# Side-chain replacements in a nanobody against an Enterobacterales competence protein

The nanobody covered a largely helical surface of its target, a competence protein from Enterobacterales. Aliphatic and aromatic side chains lay there alongside charged residues and a glycine-rich loop. All structures and binding outcomes described here were predicted by computation rather than measured.

Target sequence (possibly one domain of the protein): METAILVENGIRRIITLDQYANLISGKEKKSWPELCCIVCDKSVHQKGLLVASEDFTPRFSHAKKEPSEEFCPLGSESKRFYALDRNEKSLSLVEAHLRRERFMEPATFLGSYLICRHLRGGQGQLTLKEFTRMVEVADSIGMWRHTWLPEWSIPLMLMLMANHETRNGQHQFYYRIKRINRTQQASWDPANVHLIACWLKGGTQITGGKKKSSFPLIIPLSESYVNGITKLTERDATTWTQEERFARSIERYRVGLLNNQQLQDE

Starting nanobody: QLQLVESGGGLVQAGGSMRLSCAASGSSVPFMMGWHRQAPGKQRELVAAILLDLTRYDDSVKGRFTISRDNTKNTVYLQMNSLKVEDTAVYYCARDSPSDFDLVPYWGQGTQVTVSS

The two are predicted to dock like this:
């Protein structure tokens, strides 16, 4: 975890490792502000932030006794991000920032939300608050720095960032990356990658069976699959603003992400 | 005020075909449109959804049903082929509610589809 929540005067502010280091500098440990996870609200603490060794990578971590670590996307036992950690190259911080800025453009942000919402079955699925939490998870795991991840795949990759529910609410699942070709010669090409749905409990791939699925069990990474984003970004944004309440709400959450604020329910 | 008007329902023999239409009154076809159905004693379930060129189908209708849209007419269609008795339901056109992100869609009034054996 590269980010956590600091609650200050009722405002939930997203804080980075560097910002927390500055906040606690020169202070006794008992006076250090408490932090919580951006997803599960459970207590988190810094690890290695004050260590002088370059052999240790600072991070935020759940408390060891917290049961949420098993089920939280940001938990140390989460398997969904394993393939991202195997990337041989990272984008520069400048390139990653520019990539995030392009995603945050109003039409792109909305188009990405609508694609994720469509994948969840549309009506009754995926609120804008839940979508912004998915973006916050992506930020916290450093998704924007990933060299093999093309920009058109971002809405698909955001599907990894949440625990999803079945239509009847009885079960939870998540997506993880699966390489189709696993030989040493196989590239980390998007064409060789699928997202696969897995049960949250046990982490087993969902293969169908007697229950009908209201969500895709396999999502191939394909530019044609998300071509709708390109069309939405080319359309006049005035279509979006005809729905005043919708336009206000999407702008409020988009600005909240830009300002590192985690919005609560209205 | 946006209104959704369904048409095209009725009685059809098993193995037959039927086309449903949903006209959206207003200035534009909404972002996401879909068809839902409700059989007697069952919950309303998604049949098909369309977002621009992206389509999604319930597994029970894949290969038999096709959702499409005509932006010049502000209309969404559901082409239903190889109909089965199990497809008998009231079919509702739906649109995402822009006034409530907690996802209460605008519903049409529904059209009855009855598939006889």
């Amino acid at each position: 975890m590269e980010t956590a929540i600091l609650v200050e005067n009722g405002i939930r502010r997203i804080i980075t490792l560097d910002q927390y280091a500055n906040l606690i500098s020169g202070k006794e440990k008992k006076s250090w502000p408490e932090l919580c996870c951006i997803v599960c609200d459970k207590s988190v603490h810094q690890k290695g932030l004050l260590v002088a060794s370059e052999d240790f990578t600072p991070r935020f971590s759940h408390a060891k006794k917290e049961p949420s670590e098993e089920f939280c996307p940001l938990g140390s036992e989460s398997k969904r991000f394993y393939a991202l950690d195997r990337n041989e190259k990272s984008l520069s911080l400048v390139e990653a920032h520019l990539r995030r800025e392009r995603f945050m453009e109003p039409a792109t942000f909305l188009g990405s939300y609508l694609i994720c919402r469509h994948l969840r079955g549309g009506q009754g699925q995926l609120t804008l608050k839940e979508f912004t939490r998915m973006v916050e998870v992506a930020d916290s795991i450093g998704m924007w720095r990933h060299t093999w991840l093309p920009e058109w795949s971002i809405p698909l990759m955001l599907m990894l960032m949440a625990n999803h529910e079945t239509r009847n609410g009885q079960h939870q699942f998540y997506y993880r990356i699966k390489r189709i070709n696993r030989t040493q010669q196989a590239s980390w090409d998007p064409a060789n990658v699928h997202l696969i749905a897995c049960w949250l409990k046990g982490g087993t791939q969902i293969t169908g069976g007697k229950k009908k699925s209201s969500f895709p069990l396999i999502i191939p990474l394909s530019e044609s699959y998300v071509n709708g984003i390109t069309k939405l970004t080319e359309r006049d944004a005035t279509t979006w603003t005809q729905e005043e309440r919708f336009a206000r709400s999407i702008e409020r959450y988009r600005v909240g992400l830009l300002n590192n604020q985690q919005l609560q329910d209205e | 005020q946006l209104q959704l008007v369904e048409s095209g329902g009725g009685l059809v023999q098993a193995g037959g075909s039927m086309r449903l239409s949903c006209a959206a009154s207003g200035s534009s076809v909404p972002f996401m449109m879909g068809w839902h159905r409700q059989a007697p004693g069952k919950q309303r379930e998604l049949v098909a959804a369309i977002l621009l060129d992206l389509t999604r189908y319930d597994d029970s209708v894949k290969g038999r049903f096709t959702i499409s849209r005509d932006n010049t007419k502000n209309t969404v269609y559901l082409q239903m082929n190889s109909l089965k008795v199990e497809d008998t339901a009231v079919y509702y056109c739906a649109r995402d509610s822009p006034s409530d992100f907690d996802l209460v869609p605008y519903w049409g009034q529904g059209t009855q589809v009855t598939v006889s054996s």

Residues were numbered sequentially along each chain, not by an antibody scheme. In the starting model, binder Phe31 and Met32 in CDR1 and Leu51 and Leu54 in CDR2 gathered around the target helix bearing Leu114, Arg117 and His118. CDR3 formed salt bridges with target Arg117 and Glu243.

## 1. Aspartate 53 to glutamine and proline 105 to serine

These two replacements appeared to impair predicted binding severely. In CDR2, Asp53 had formed a salt bridge with target Lys231, while Pro105 in CDR3 had rested against target Gln123. The mutant could not be placed reliably. Loss of the charge, of proline's rigidity, or of both may have been responsible.

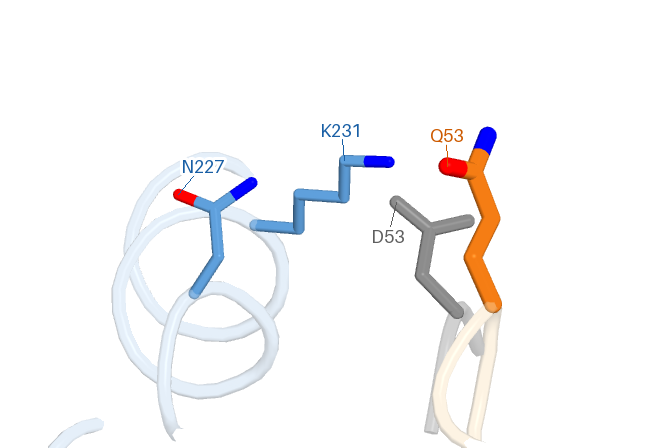
Aspartate 53 to glutamine, overlaid on the earlier pose, with the old side chain in gray, the new one in orange, and target Asn227 and Lys231 in blue. These views use one predicted model apiece and draw its polar contacts as dashes; the text counts only contacts that most of the models share.

## 2. Leucine 51 to phenylalanine and serine 99 to tyrosine

When the binder took on this pair, its predicted engagement was greatly impaired. Leu51 in CDR2 had nestled against target Leu114, Ile115 and His118, whereas Ser99 in CDR3 had no consistent partner. No dependable pose emerged. An aromatic ring may have crowded the leucine's site, although the tyrosine's effect could not be separated.

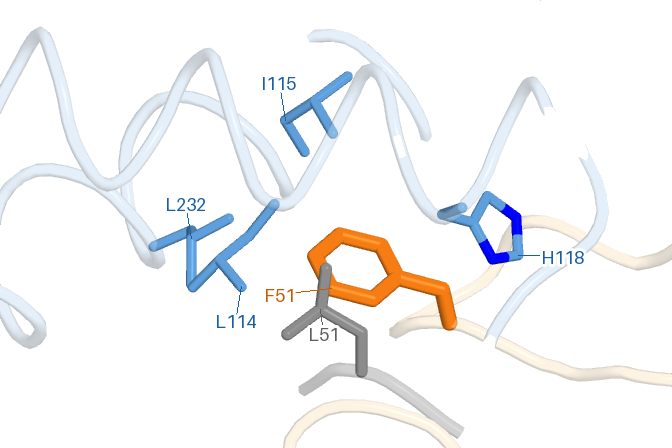
Leucine 51 to phenylalanine beside target Leu114, Ile115, His118 and Leu232.

## 3. Leucine 51 to serine

Against the target, serine at position 51 made for a far worse predicted binder. Its contacts could not be assigned, but a small polar side chain would be unlikely to cover target Leu114, Ile115 and His118 as leucine had. With the preceding mutant, this suggested a preference for a medium-sized hydrophobic residue.

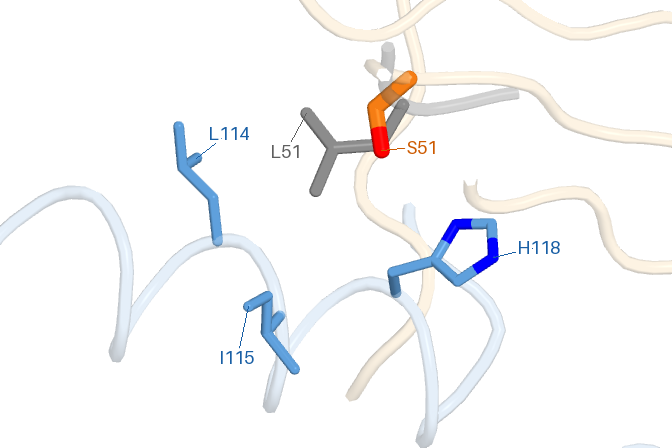
Leucine 51 to serine, overlaid on the earlier pose near target Leu114, Ile115 and His118.

## 4. Proline 98 to arginine

This replacement was a loss for predicted binding. Pro98 in CDR3 had lain against target Glu243 and Phe246. Although arginine could in principle pair with the glutamate, the mutant's position was too uncertain to show this. A long, charged side chain may have suited this partly hydrophobic spot poorly.

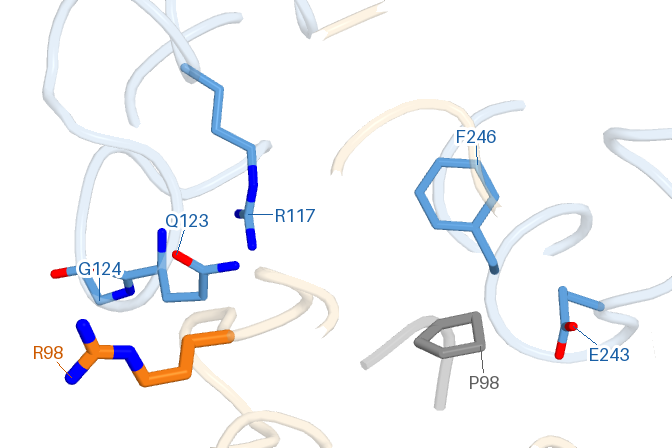
Proline 98 to arginine, overlaid on the earlier pose near target Arg117, Glu243 and Phe246.

## 5. Leucine 54 to alanine

Alanine at position 54 appeared to weaken modelled binding greatly. Leu54 in CDR2 had packed against target His118 and Tyr225. The mutant gave no trustworthy arrangement, and its single methyl group was probably too short to reach both rings.

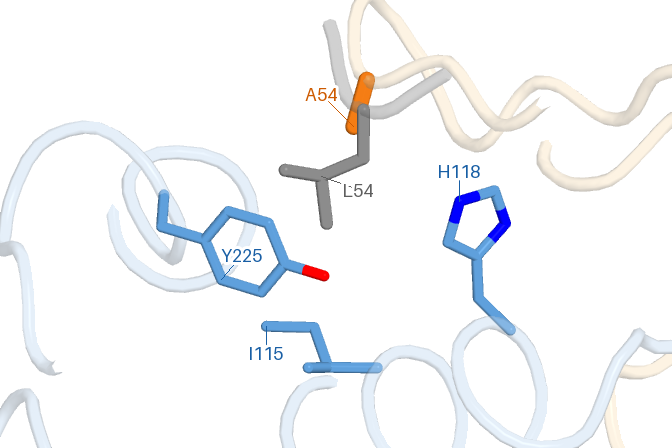
Leucine 54 to alanine, overlaid on the earlier pose near target Ile115, His118 and Tyr225.

## 6. Leucine 54 to valine and threonine 55 to proline

With these adjacent CDR2 replacements, the binder's expected engagement fell sharply. Thr55 had only grazed target His118, beside Leu54's contacts with target His118 and Tyr225. The new contacts were uncertain. Valine may have lacked reach, and proline may have distorted the backbone. The starting nanobody remained the best design so far.

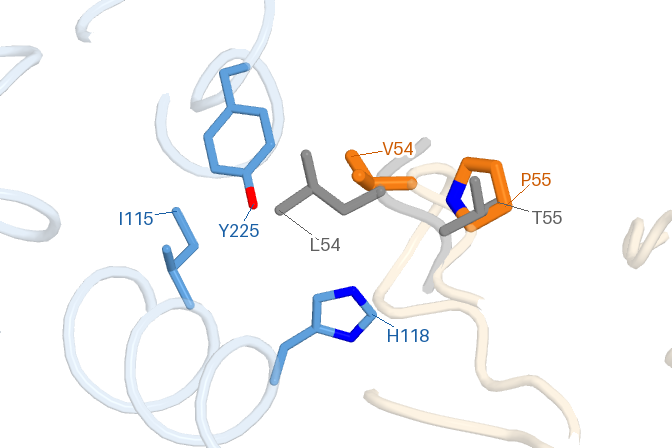
Leucine 54 to valine and threonine 55 to proline, overlaid on the earlier pose near target His118 and Tyr225.

## 7. Arginine 56 to leucine and serine 99 to aspartate

Together, these replacements made for a far better predicted binder. Arg56 in CDR2 had contacted target His118 and Gly121 and hydrogen-bonded to the backbone of Ser214. Leu56 instead packed against target His118, Leu119, Pro216 and Ile219, a mostly nonpolar group suited to an aliphatic side chain. In CDR3, where Ser99 had lacked a steady contact, Asp99 formed a salt bridge with target Arg245.

The binder also shifted. Its Leu46, Leu52 and Leu54 gained contacts with target Gly122, Arg235 and Gly228, respectively, while Leu52 left target Lys231 and Pro98 left target Phe246. Neither replacement could be credited alone, and both were carried forward.

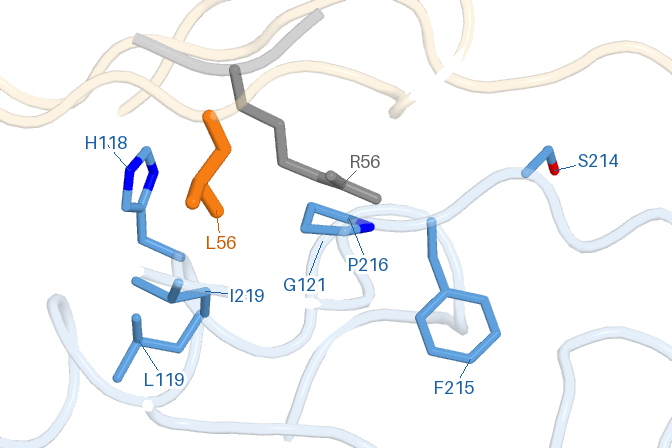
Arginine 56 to leucine among target His118, Leu119, Ser214, Pro216 and Ile219.

## 8. Leucine 54 to valine

On its own, valine at position 54 was a large loss for predicted binding. In the best design so far, Leu54 was surrounded by target His118, Tyr225, Gly228, Ile229 and Leu232. The mutant had no reliable placement. Valine is hydrophobic but shorter and branches nearer the backbone, so hydrophobicity alone seemed insufficient here.

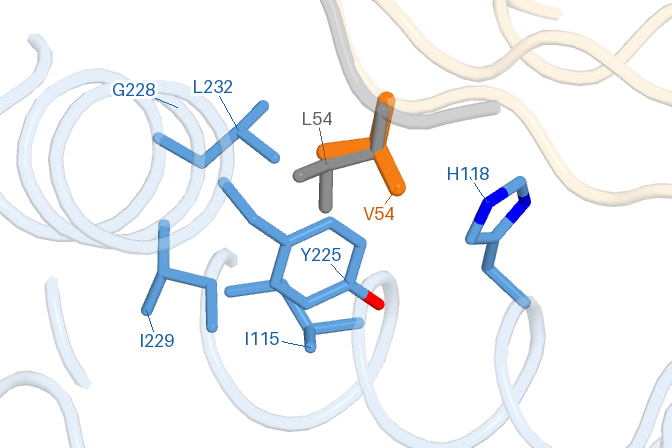
Leucine 54 to valine, overlaid on the earlier pose near target His118, Tyr225, Ile229 and Leu232.

## 9. Leucine 54 to asparagine

Asparagine at the same position appeared to impair computed binding severely. Its contacts could not be established. Asparagine roughly resembles leucine in shape, but burying its amide near target Tyr225, Ile229 and Leu232 would probably cost hydrogen bonds to water without replacing them.

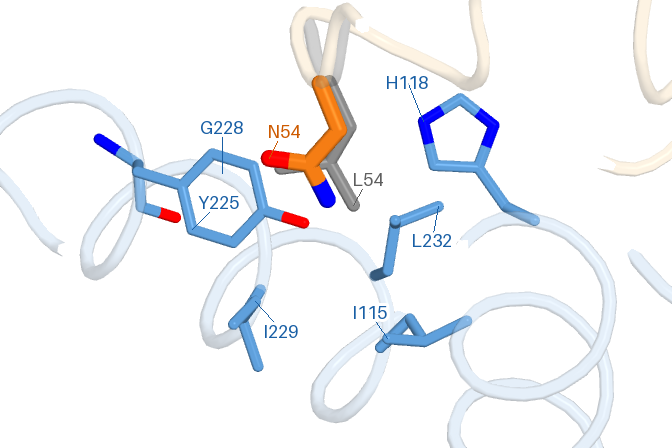
Leucine 54 to asparagine, overlaid on the earlier pose near target Tyr225, Ile229 and Leu232.

## 10. Leucine 54 to phenylalanine and aspartate 58 to valine

Once the binder carried both replacements, its predicted engagement was much poorer. Leu54 had sat between target His118 and the helix bearing Tyr225 and Leu232, whereas Asp58 in CDR2 had only brushed target Ser213, Ser214 and Phe215. No convincing pose was obtained. Phenylalanine may have been too bulky, although removing the aspartate could also have contributed.

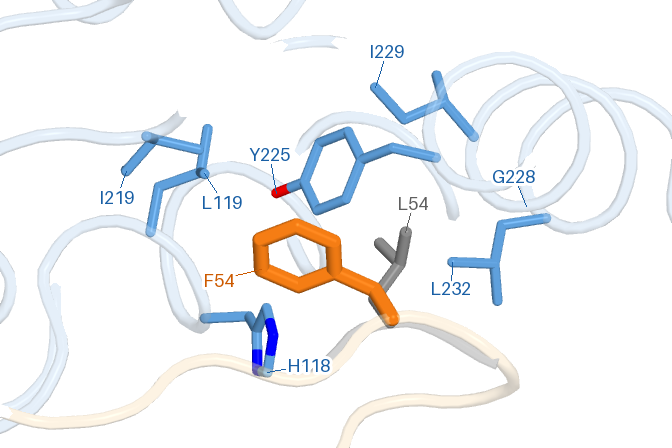
Leucine 54 to phenylalanine, overlaid on the earlier pose near target His118, Tyr225 and Leu232.

## 11. Leucine 56 to asparagine

This replacement made for a far worse binder in the prediction. Asn56 still touched target His118 and hydrogen-bonded to its backbone, but lost leucine's contacts with Leu119, Pro216 and Ile219. As the pose moved, binder Leu54 separated from target Ile229 and Leu232, while binder Pro98 regained target Phe246. The hydrogen bond apparently did not compensate for the lost nonpolar packing, and Leu56 was retained.

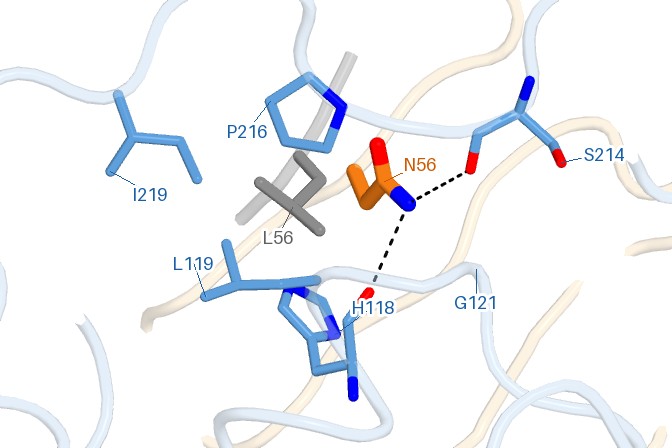
Leucine 56 to asparagine beside target His118, Leu119, Pro216 and Ile219.

## 12. Methionine 32 to glutamate

Glutamate at position 32 was a gain for predicted binding. In the best design so far, Met32 in CDR1 had packed only against target His118. Glu32 formed a salt bridge with target Arg117 and a hydrogen bond with His118. It also lay against target Gly122 and Gln123, making backbone-mediated hydrogen bonds with the latter. A carboxylate thus seemed well matched to this polar junction of helix and loop.

With an accompanying shift, binder Arg95 and Pro105 gained contacts with target Gln123, while binder Leu46 and Leu56 lost target Gly122 and Ile219, respectively. Glu32 was carried forward.

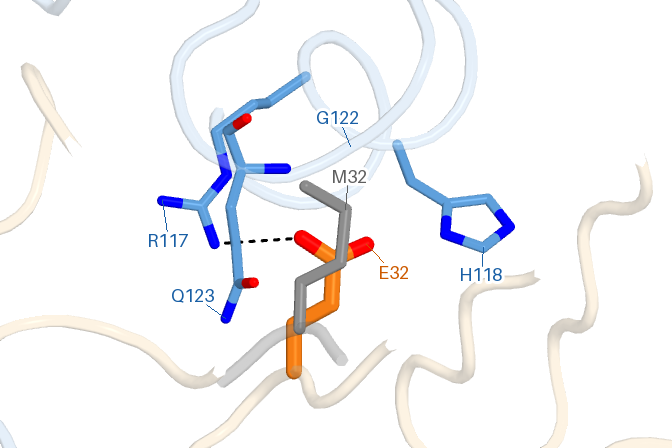
Methionine 32 to glutamate beside target Arg117, His118, Gly122 and Gln123.

## 13. Serine 28 to tyrosine and proline 98 to isoleucine

This pair appeared to have little effect on predicted binding. Ser28 in CDR1 and Pro98 had each made only marginal contact with target Glu243. Tyr28 found no stable partner, whereas Ile98 packed against target Leu114, Arg117 and Phe246.

In the altered pose, binder Glu32 lost its salt bridge with target Arg117 but gained packing against His118, and the contacts around target Gln123 were rearranged. Gains and losses may have cancelled. Neither replacement was kept.

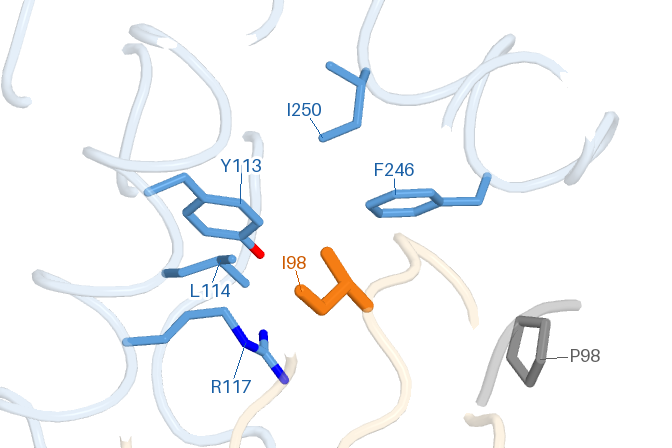
Proline 98 to isoleucine, with the earlier binder overlaid on the new pose near target Leu114, Arg117 and Phe246.

## 14. Phenylalanine 31 to leucine and threonine 55 to serine

When the binder took on these replacements, its expected engagement was essentially preserved. Phe31 had contacted target Leu110, Leu114 and Trp240. Leu31 kept Leu114 and reached Phe246, suggesting that this hydrophobic patch accepted more than one shape. Ser55, like threonine, only skimmed target His118. The pair was not carried forward.

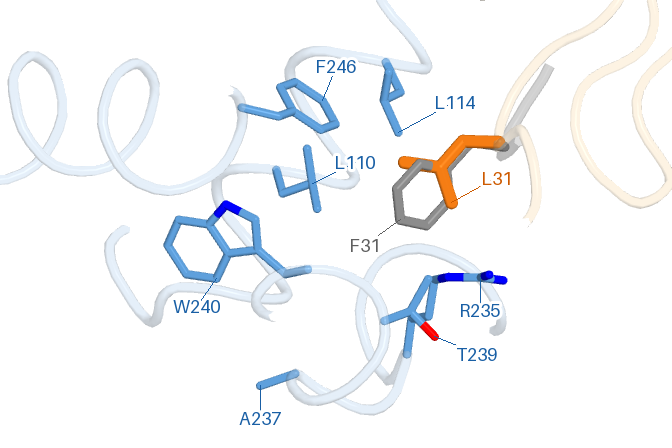
Phenylalanine 31 to leucine among target Leu110, Leu114, Trp240 and Phe246.

## Final design and target preferences

The best design overall was mutant 12, which combined methionine 32 to glutamate, arginine 56 to leucine and serine 99 to aspartate. Its predicted binding was far better than that of the starting nanobody, and its interface was modelled with moderate confidence.

Final nanobody: QLQLVESGGGLVQAGGSMRLSCAASGSSVPFEMGWHRQAPGKQRELVAAILLDLTLYDDSVKGRFTISRDNTKNTVYLQMNSLKVEDTAVYYCARDSPDDFDLVPYWGQGTQVTVSS

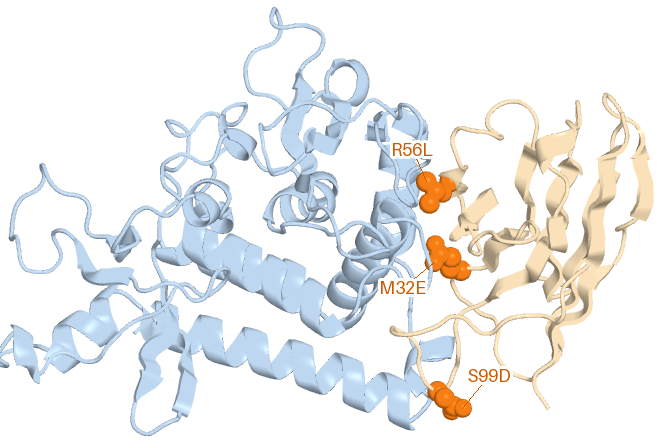
The final complex, with the target in pale blue, the binder in pale orange, and the binder's Glu32, Leu56 and Asp99 side chains as orange spheres.

The predictions favored leucines at binder positions 51, 54 and 56, clustered around target His118 and its nonpolar neighbors. The evidence was strongest at position 54, where even valine was poorly tolerated. Position 31 accepted phenylalanine or leucine against target Leu114, and position 98 accepted proline or isoleucine, although each alternative was tested only within a pair.

Around this core, the models favored acidic side chains facing basic target residues, most clearly Glu32 opposite Arg117. Binder Asp96, Asp53 and Asp99 paired with target Arg117, Lys231 and Arg245, respectively, and binder Glu45 and Asp58 with target Lys212, but their individual contributions were not isolated. The predictions argued against small or polar residues in the leucine cluster and against arginine at 98. Paired replacements also suggested caution with aromatic rings at 51 or 54 and with removing Asp53 or Pro105.